Side-chain swaps in an antibody Fv against a KOW domain-containing protein

The target was a KOW domain-containing protein from Tumebacillus: MRPHLGQIVLVTQGKETGNYAVIVGIPGPKTVLLADGAKRKSDAPKRKNLAHIQLLPHRDEVLTAELEQKGQVQNALLRGCLNRFKRSFVQSNDEAKRGSDLSGER

The starting Fv (each chain numbered sequentially, with H: marking heavy-chain residues, L: light-chain residues and no prefix the target's): VH: EVQLQESGPSLVKPSQTLSLTCSVTGDSNRIKVVSWIRKFPGNKLEYMGYILPGGFEYYHPSLKSRISITRDTSKNQHYLQLSSVTTEDTATYYCANYALSYWGEGTLVTVSA VL: DIVLTQSPATLSVTPGDSVSLSCRASQSVDDDLHWYQQKSHESPRLLIKYASTLMSGIPSRFSGSGSGTDFTLSINSVETEDFGMYFCQQTYMGQITFGGGTKLEIK

Computed backbone of the complex, before any changes:
């Protein structure tokens, strides 16, 4: 799987291991630029080697379009994208693990 | 509506530095990254490069030793410098957004003694 | 370096003809291939991104296909405003190159 702009990744090495982030730039064949709109803001993305991340098959369409057109996206859009992703995976995993009721609202 | 416009000298002498400005008008928050492209005589396009937030640069390998792309976000202006020009640098120079979906009108730069 | 070879270099047609323009990459670029049109005295215009995604405002007579190394831009029933240069461009893995172009001209 190759990296794409707007793709969600899991950081697998370094101080930010275990964090999710978005690919906001691809400066070369072995590296990506990551931001999350919180600790790693869009105006100061971090370069990471592809070997230090896990590419995930998740890509927000709105965020990707803005990033492709503008070259940078707002921190709130990055946070929103990652929060929607985490809710879909983390919440689903917790509920399968616990067998809990989803409560069905909101 | 977003518009891009290139400006700078139309004639540059060999060995000098070519300096161009791309001015972004309209919704300035829509263009944070400008790409530079040039079209040679004979209708050949060359992607020159860009600079991303955080100062991460991409330059065409053949230009890396001579090119500098910078920006002044307070003025919504982006700059191209190409040093040590030769007649082979004669081209129409364009600026565009990151996705190359908005282009400036282009400016012809002739390098001649 | 990823080289994009466009063929033919020149294609002469009558309005109403349907045509196909070829772009061949020297190695796989997956679907990271894009098509541009440039008419005389105008700036390039993005027609198709990611091999087959038609940009908003581009007439439906334009279409793109292919992946890997072989890509095609098709124009169904060429109109007089379609004459000009057509370029392919790849963005595979952060590398960015243009093809040499195909000139579409009136017969």
């Amino acid at each position: 799987m190759r990296p794409h702009l707007g793709q969600i990744v899991l950081v697998t090495q370094g101080k930010e291991t275990g964090n999710y982030a978005v690919i906001v730039g691809i400066p070369g064949p072995k590296t990506v630029l990551l931001a999350d709109g919180a600790k790693r803001k869009s105006d100061a993305p971090k370069r990471k080697n592809l070997a230090h991340i896990q590419l995930l098959p998740h890509r927000d369409e709105v965020l990707t379009a803005e990033l492709e057109q503008k070259g940078q996206v707002q921190n709130a859009l990055l946070r929103g994208c990652l929060n929607r992703f985490k809710r879909s995976f983390v919440q689903s995993n917790d509920e399968a693990k616990r067998g809990s009721d989803l409560s069905g609202e909101r | 509506e977003v518009q891009l416009q290139e400006s700078g000298p139309s004639l540059v002498k060999p060995s000098q530095t070519l300096s161009l400005t791309c001015s972004v008008t309209g919704d300035s928050n829509r263009i944070k990254v400008v790409s530079w492209i040039r079209k040679f005589p004979g209708n050949k396009l060359e992607y020159m490069g860009y600079i991303l937030p955080g100062g991460f640069e991409y330059y065409h390998p053949s230009l890396k030793s001579r090119i500098s792309i910078t920006r002044d976000t307070s003025k919504n202006q982006h700059y191209l410098q190409l040093s040590s020009v030769t007649t082979e640098d004669t081209a129409t120079y364009y600026c565009a957004n990151y996705a190359l979906s908005y282009w400036g009108e282009g400016t012809l730069v002739t390098v001649s003694a | 370096d990823i080289v994009l070879t466009q063929s033919p270099a020149t294609l002469s047609v009558t309005p109403g003809d349907s045509v196909s323009l070829s772009c061949r990459a020297s190695q796989s670029v997956d679907d990271d291939l894009h098509w541009y049109q440039q008419k005389s005295h105008e700036s390039p215009r993005l027609l198709i991104k990611y091999a087959s995604t038609l940009m908003s405002g581009i007439p439906s007579r334009f279409s793109g296909s292919g992946s890997g190394t072989d890509f095609t831009l098709s124009i169904n029933s060429v109109e007089t405003e379609d004459f000009g240069m057509y370029f392919c461009q790849q963005t595979y893995m952060g590398q960015i190159t243009f093809g040499g172009g195909t000139k579409l001209e009136i017969k």

All structures and outcomes were computer predictions, not measurements.

Variant 1. The starting design, the first reference, received lysine in place of H:Pro53, which lay against Asp43 and Gln72, and threonine in place of L:Asp32, which formed a salt bridge with Arg2. The variant scored far below the reference and had no reliable binding mode. Losing either the rigid proline or the charge pair could have been responsible.

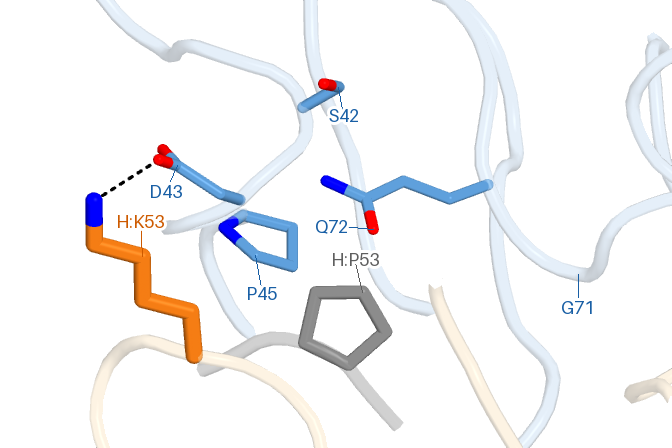
Lysine in place of H:Pro53 near Asp43 and Gln72, with the old side chain gray, the new one orange and target residues blue. Only one of the repeated predictions is pictured each time, with dashes for its possible hydrogen bonds; the text follows the consensus of the predictions, so the two can differ.

Variant 2. Methionine went in place of H:Leu52, which touched Leu33, and glutamine in place of H:Asn97, which hydrogen-bonded to the Gln69 backbone. This pair scored below the reference. The model could not place it with confidence, leaving the cause unclear.

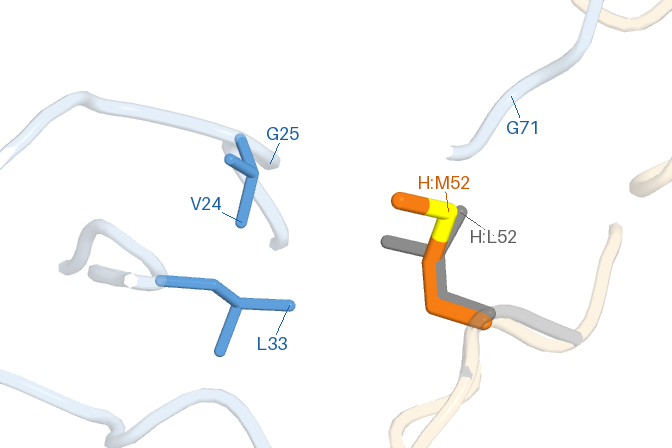
Methionine in place of H:Leu52, with Gly25 and Leu33.

Variant 3. The light chain took tryptophan in place of L:Asp32, a charge partner of Arg2, and valine in place of L:Met93, which rested on Arg2, Pro3 and Pro29. The result scored far below the reference, with its position uncertain. The swaps removed an acid and shortened a hydrophobic side chain, and either might have loosened the hold around Arg2.

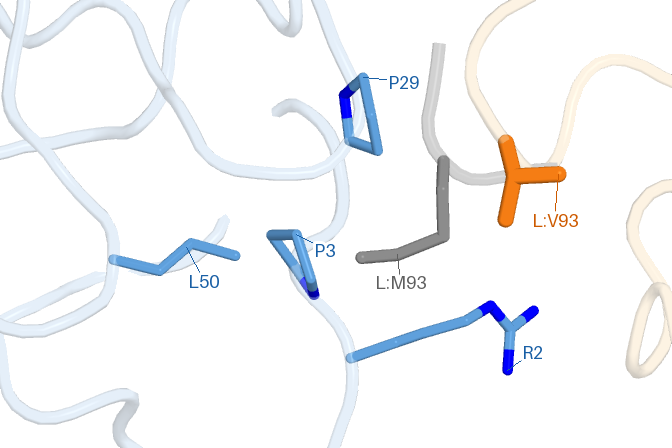
Valine in place of L:Met93, overlaid on the reference pose beside Arg2, Pro3 and Pro29.

Variant 4. Glycine was put in place of H:Phe56, which covered Leu33, Pro45 and Arg47, and phenylalanine in place of H:Tyr98, which met Leu5, Glu68 and Gly71. The variant scored far below the reference. No dependable complex emerged. Removing a whole ring seemed likelier to matter than removing a hydroxyl, but neither was tested alone.

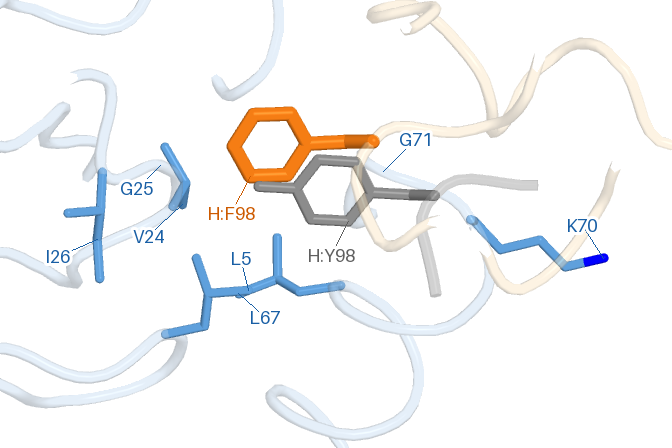
Phenylalanine in place of H:Tyr98, with Leu5, Lys70 and Gly71.

Variant 5. This variant had tyrosine in place of H:Leu52, next to Leu33, and glutamate in place of L:Asp30, which was paired with Arg2. It scored above the reference and replaced it, carrying both swaps forward. The tyrosine reached Gly25 as well as Leu33, while the glutamate kept the salt bridge. Broader coverage of the target's strands plausibly helped, although either swap could have contributed.

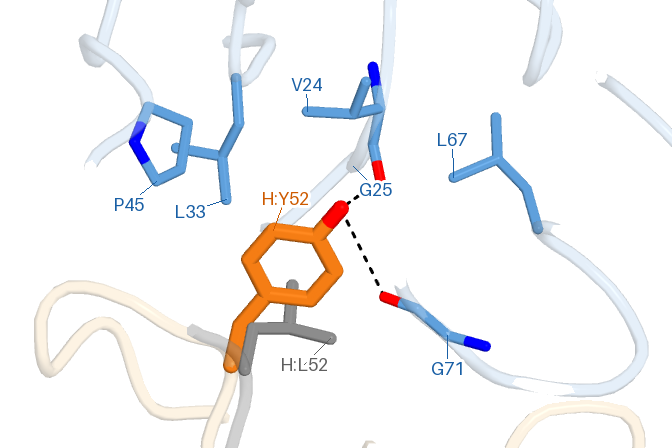
Tyrosine in place of H:Leu52, with Gly25 and Leu33.

Variant 6. The first heavy-chain loop gained tyrosine in place of H:Asn29, which grazed Lys70, and tryptophan in place of H:Arg30, which grazed Gln69 and Lys70. Together they scored far below the reference. The placement was unreliable, perhaps because two adjacent rings crowded the loop.

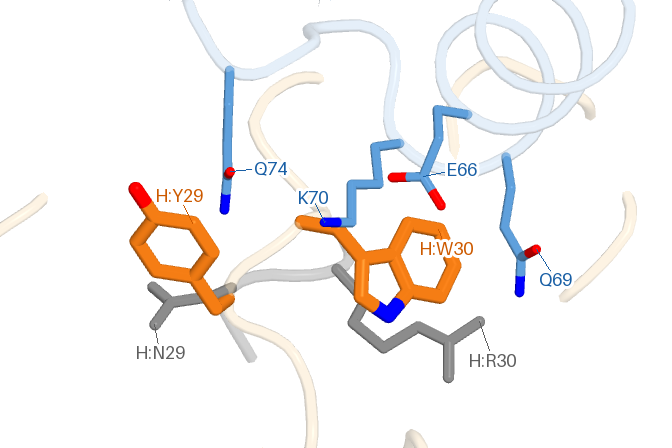
Tyrosine in place of H:Asn29 and tryptophan in place of H:Arg30, overlaid on the reference pose near Gln69 and Lys70.

Variant 7. The only swap was tryptophan in place of H:Ile31, which made marginal contact with Gln69 and Lys70. It scored far below the reference and yielded no trustworthy arrangement. The loop, as it then stood, may not have accommodated the large ring.

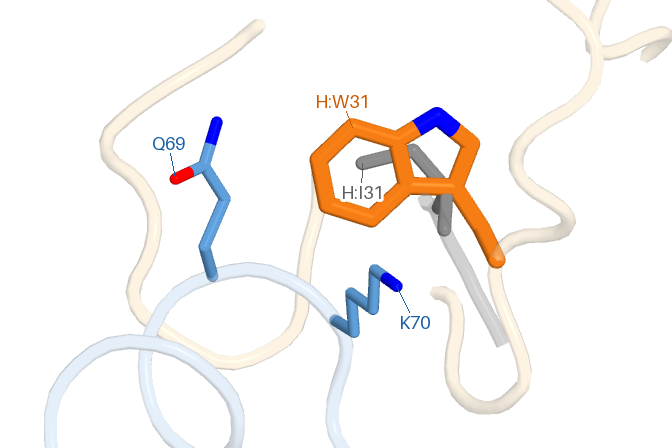
Tryptophan in place of H:Ile31, overlaid on the reference pose near Gln69 and Lys70.

Variant 8. Glycine went in place of H:Lys32, which lay against Gln72 and shared a backbone hydrogen bond with Lys70. Scoring above the reference, this variant succeeded it. The glycine only brushed those residues, but H:Arg71 gained a hydrogen bond to Gln72, H:Tyr98 reached Lys70, and H:Ala99 moved its backbone bond from Glu68 to Gln69. Despite a lost bond from H:Tyr102 to Gln69, removing a long, positive side chain near Lys70 may have let the loops settle better.

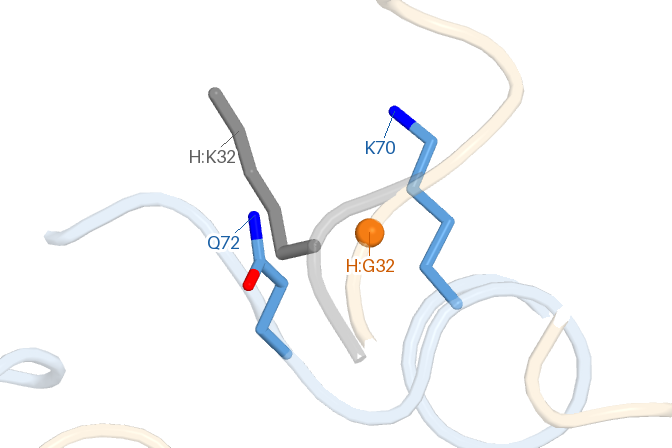
Glycine in place of H:Lys32, with Lys70 and Gln72.

Variant 9. Serine in place of H:Asn29, now hydrogen-bonded to Lys70, was combined with tryptophan in place of H:Ile31, now without a stable target contact. The combination scored below the reference. The serine made no lasting contact and the tryptophan only skimmed Gln72, so a hydrogen bond was apparently given up for little return.

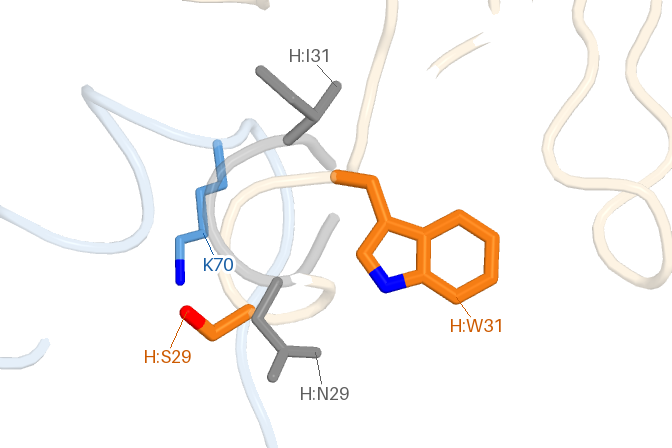
Serine in place of H:Asn29 and tryptophan in place of H:Ile31, with Lys70.

Variant 10. Serine was put in place of H:Ala99, which touched Gln69 and bonded to its backbone, and aspartate in place of L:Thr91, which had no persistent target contact. This variant scored far below the reference. The serine bonded to Glu68 instead, the aspartate found no target partner, and H:Gly54 lost its backbone bond to Asp43. The rearrangement or an unpaired charge may have been costly.

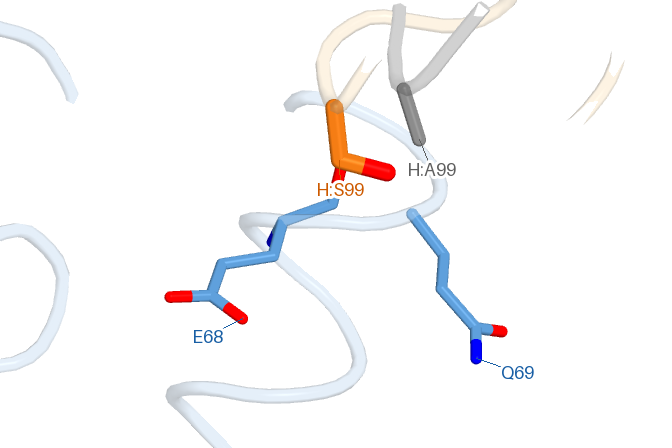
Serine in place of H:Ala99, with Glu68 and Gln69.

Variant 11. The swap was proline in place of H:Tyr98, whose ring met Leu5, Lys70 and Gly71. It scored below the reference. Proline touched Gln69 and Lys70 but reached neither Leu5 nor Gly71, and H:Ala99 lost its backbone bond to Gln69. Its short reach and constrained backbone probably suited this site poorly.

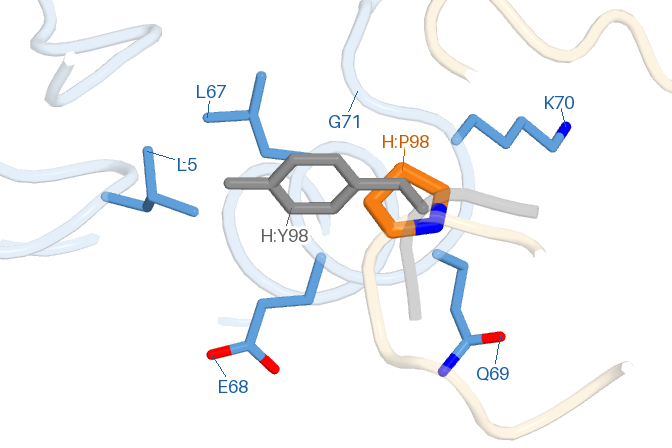
Proline in place of H:Tyr98, with Leu5, Gln69, Lys70 and Gly71.

Variant 12. Aspartate went in place of L:Met93, which rested on Arg2, Pro3 and Pro29. The variant scored far below the reference, and its binding mode was unresolved. Although Arg2 was close, the two prolines likely called for a nonpolar surface that a short, charged side chain could not supply.

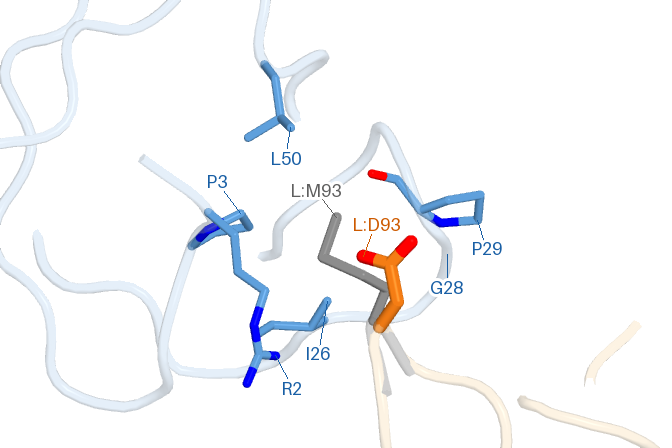
Aspartate in place of L:Met93, with Arg2, Pro3 and Pro29.

Variant 13. The heavy chain took serine in place of H:Arg30, which brushed Lys70, and valine in place of H:Tyr98, the neighbor of Leu5, Lys70 and Gly71. These swaps scored below the reference. The serine still brushed Lys70, the valine touched only Lys70, and the bonds from H:Arg71 and H:Ala99 disappeared. As with proline, shorter reach at H:98 was a plausible cause.

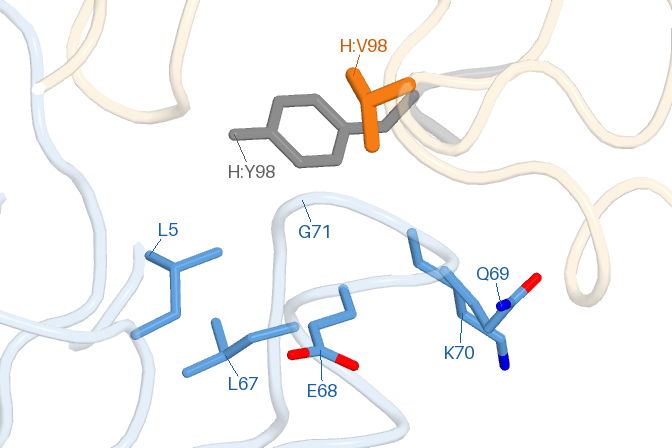
Valine in place of H:Tyr98, with Leu5, Lys70 and Gly71.

Variant 14. Tryptophan in place of H:Ile31, which lacked a stable target contact, was paired with arginine in place of H:Tyr50, which just reached Ile26. The pair scored far above the reference and was carried forward. The tryptophan settled against Gln69 and Lys70, the arginine hydrogen-bonded to the Ile26 backbone, and H:Gly32 gained a backbone bond to Lys70. Given variants 7 and 9, the ring's value seemed to depend on its context, or the arginine supplied much of the gain.

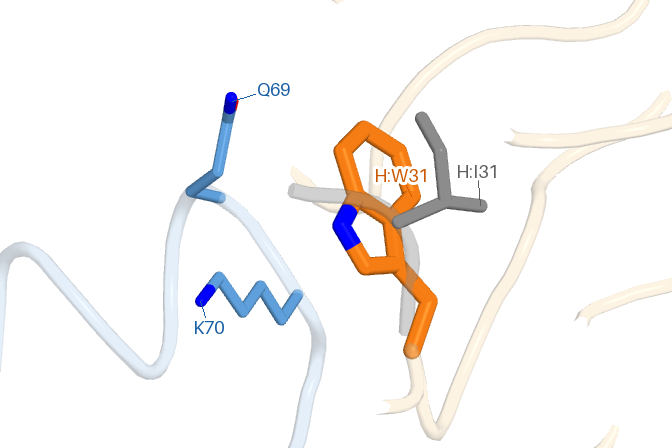
Tryptophan in place of H:Ile31, with Gln69 and Lys70.

Variant 15. Phenylalanine was put in place of L:Met93, now touching Pro3 and Pro29. It scored about level with the reference, so methionine stayed. The ring kept both contacts and added Arg2 and Leu50, suggesting that the site tolerated a larger hydrophobic group without rewarding it.

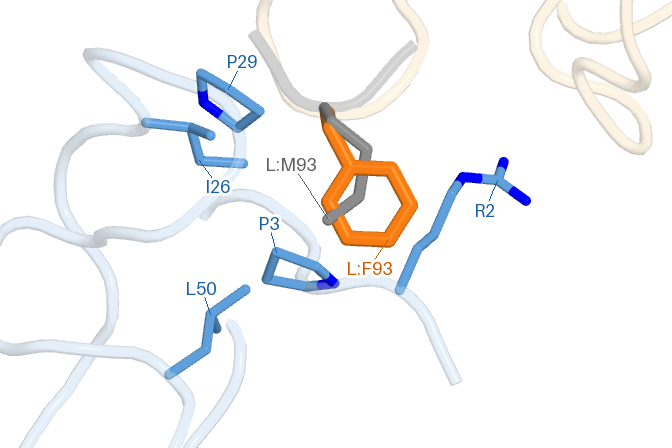
Phenylalanine in place of L:Met93, with Arg2, Pro3, Pro29 and Leu50.

Variant 16. This variant had phenylalanine in place of H:Arg50, which bonded to the Ile26 backbone, and leucine in place of L:Met93, beside Pro3 and Pro29. It scored far below the reference. Leucine preserved both proline contacts, whereas phenylalanine, unable to donate a hydrogen bond, no longer held the target. That made the loss of arginine the likelier cause, though L:Gln95 also left Pro29.

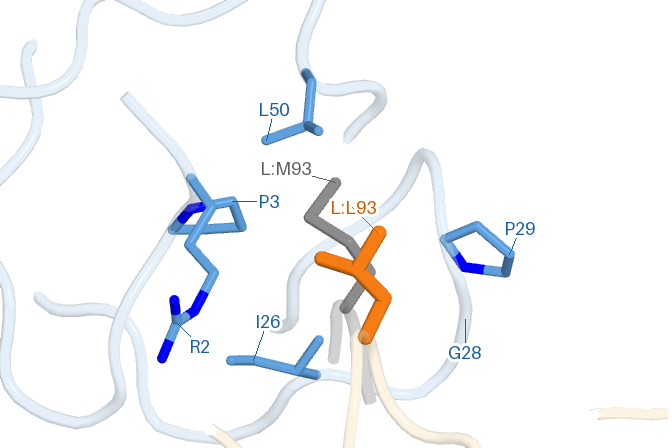
Leucine in place of L:Met93, with Pro3 and Pro29.

Variant 17. Arginine went in place of H:Pro53, against Asp43 and Gln72, and leucine in place of H:Ala99, which now touched Glu68 and bonded to its backbone. The result scored below the reference. Both kept those contacts, and the arginine added a hydrogen bond to Gln72. However, H:Tyr98 lost Gly71 and its backbone bond to Gln69, so the added bulk may have displaced it.

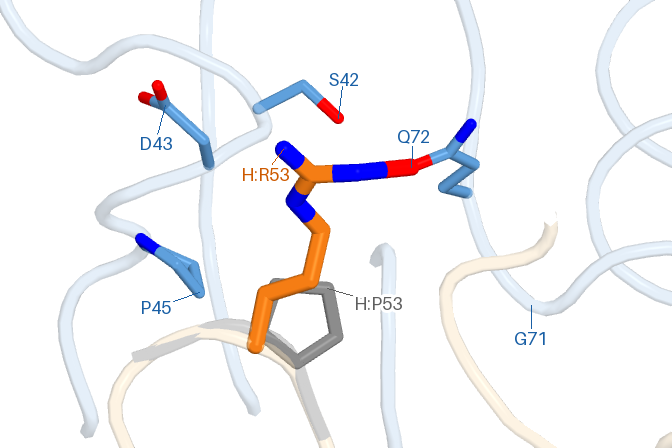
Arginine in place of H:Pro53, with Asp43 and Gln72.

Variant 18. Arginine in place of H:Tyr98, which met Leu5, Glu68 and Gly71 and bonded to the Gln69 backbone, came with aspartate in place of L:Glu30, a partner of Arg2. The variant scored below the reference. Both new residues kept the old contacts, but H:Arg50 and H:Tyr52 lost their bonds to the Ile26 backbone, and H:Trp31 left Gln69. These indirect losses probably outweighed new bonds to Glu68 and Gln69.

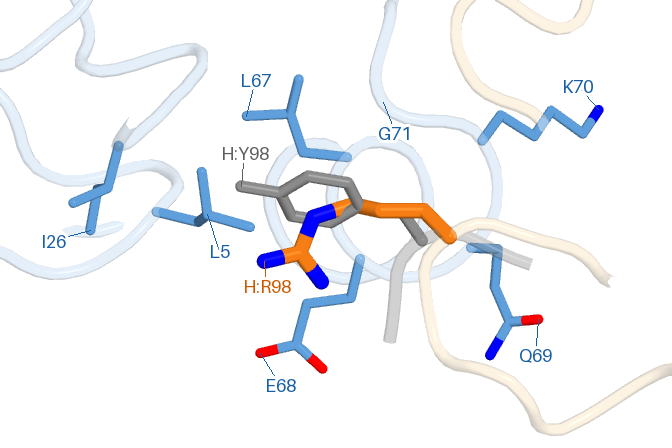
Arginine in place of H:Tyr98, with Leu5, Glu68, Gln69 and Gly71.

Variant 14 was the best design overall. With H:Trp31, H:Gly32, H:Arg50, H:Tyr52 and L:Glu30, it scored far above the start and had a confidently predicted interface.

Its sequence: VH: EVQLQESGPSLVKPSQTLSLTCSVTGDSNRWGVVSWIRKFPGNKLEYMGRIYPGGFEYYHPSLKSRISITRDTSKNQHYLQLSSVTTEDTATYYCANYALSYWGEGTLVTVSA VL: DIVLTQSPATLSVTPGDSVSLSCRASQSVEDDLHWYQQKSHESPRLLIKYASTLMSGIPSRFSGSGSGTDFTLSINSVETEDFGMYFCQQTYMGQITFGGGTKLEIK

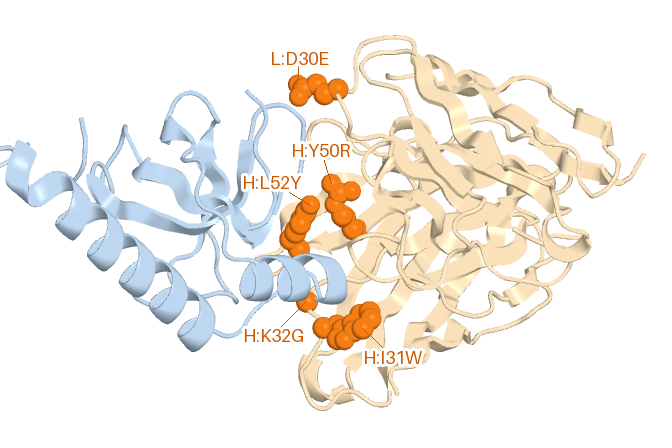
The final complex, with the target pale blue, the binder pale orange and the side chains that differ from the start as orange spheres.

Along the target's Glu68 to Gly71 stretch, the predictions favored backbone hydrogen bonds from H:Gly32, H:Val33, H:Tyr98 and H:Ala99, with small residues at H:32 and H:99 and tyrosine at H:98 reaching Leu5. Tryptophan at H:31 covered Gln69 and Lys70, but was favored only alongside H:Gly32 and H:Arg50. The Ile26 backbone suited hydrogen-bond donors, H:Arg50 and H:Tyr52, while Leu33 took the rings of H:Tyr52 and H:Phe56, and H:Pro53 lay against Asp43 and Gln72. Arg2 suited acids at L:30, L:31 and L:32, and Pro3 and Pro29 suited methionine or phenylalanine at L:93.

The predictions disfavored aspartate at L:93 and proline at H:98. With less certainty, because the swaps came in pairs, they also argued against removing L:Asp32, H:Phe56 or H:Arg50, putting long basic residues at H:53, and placing large rings at both H:29 and H:30.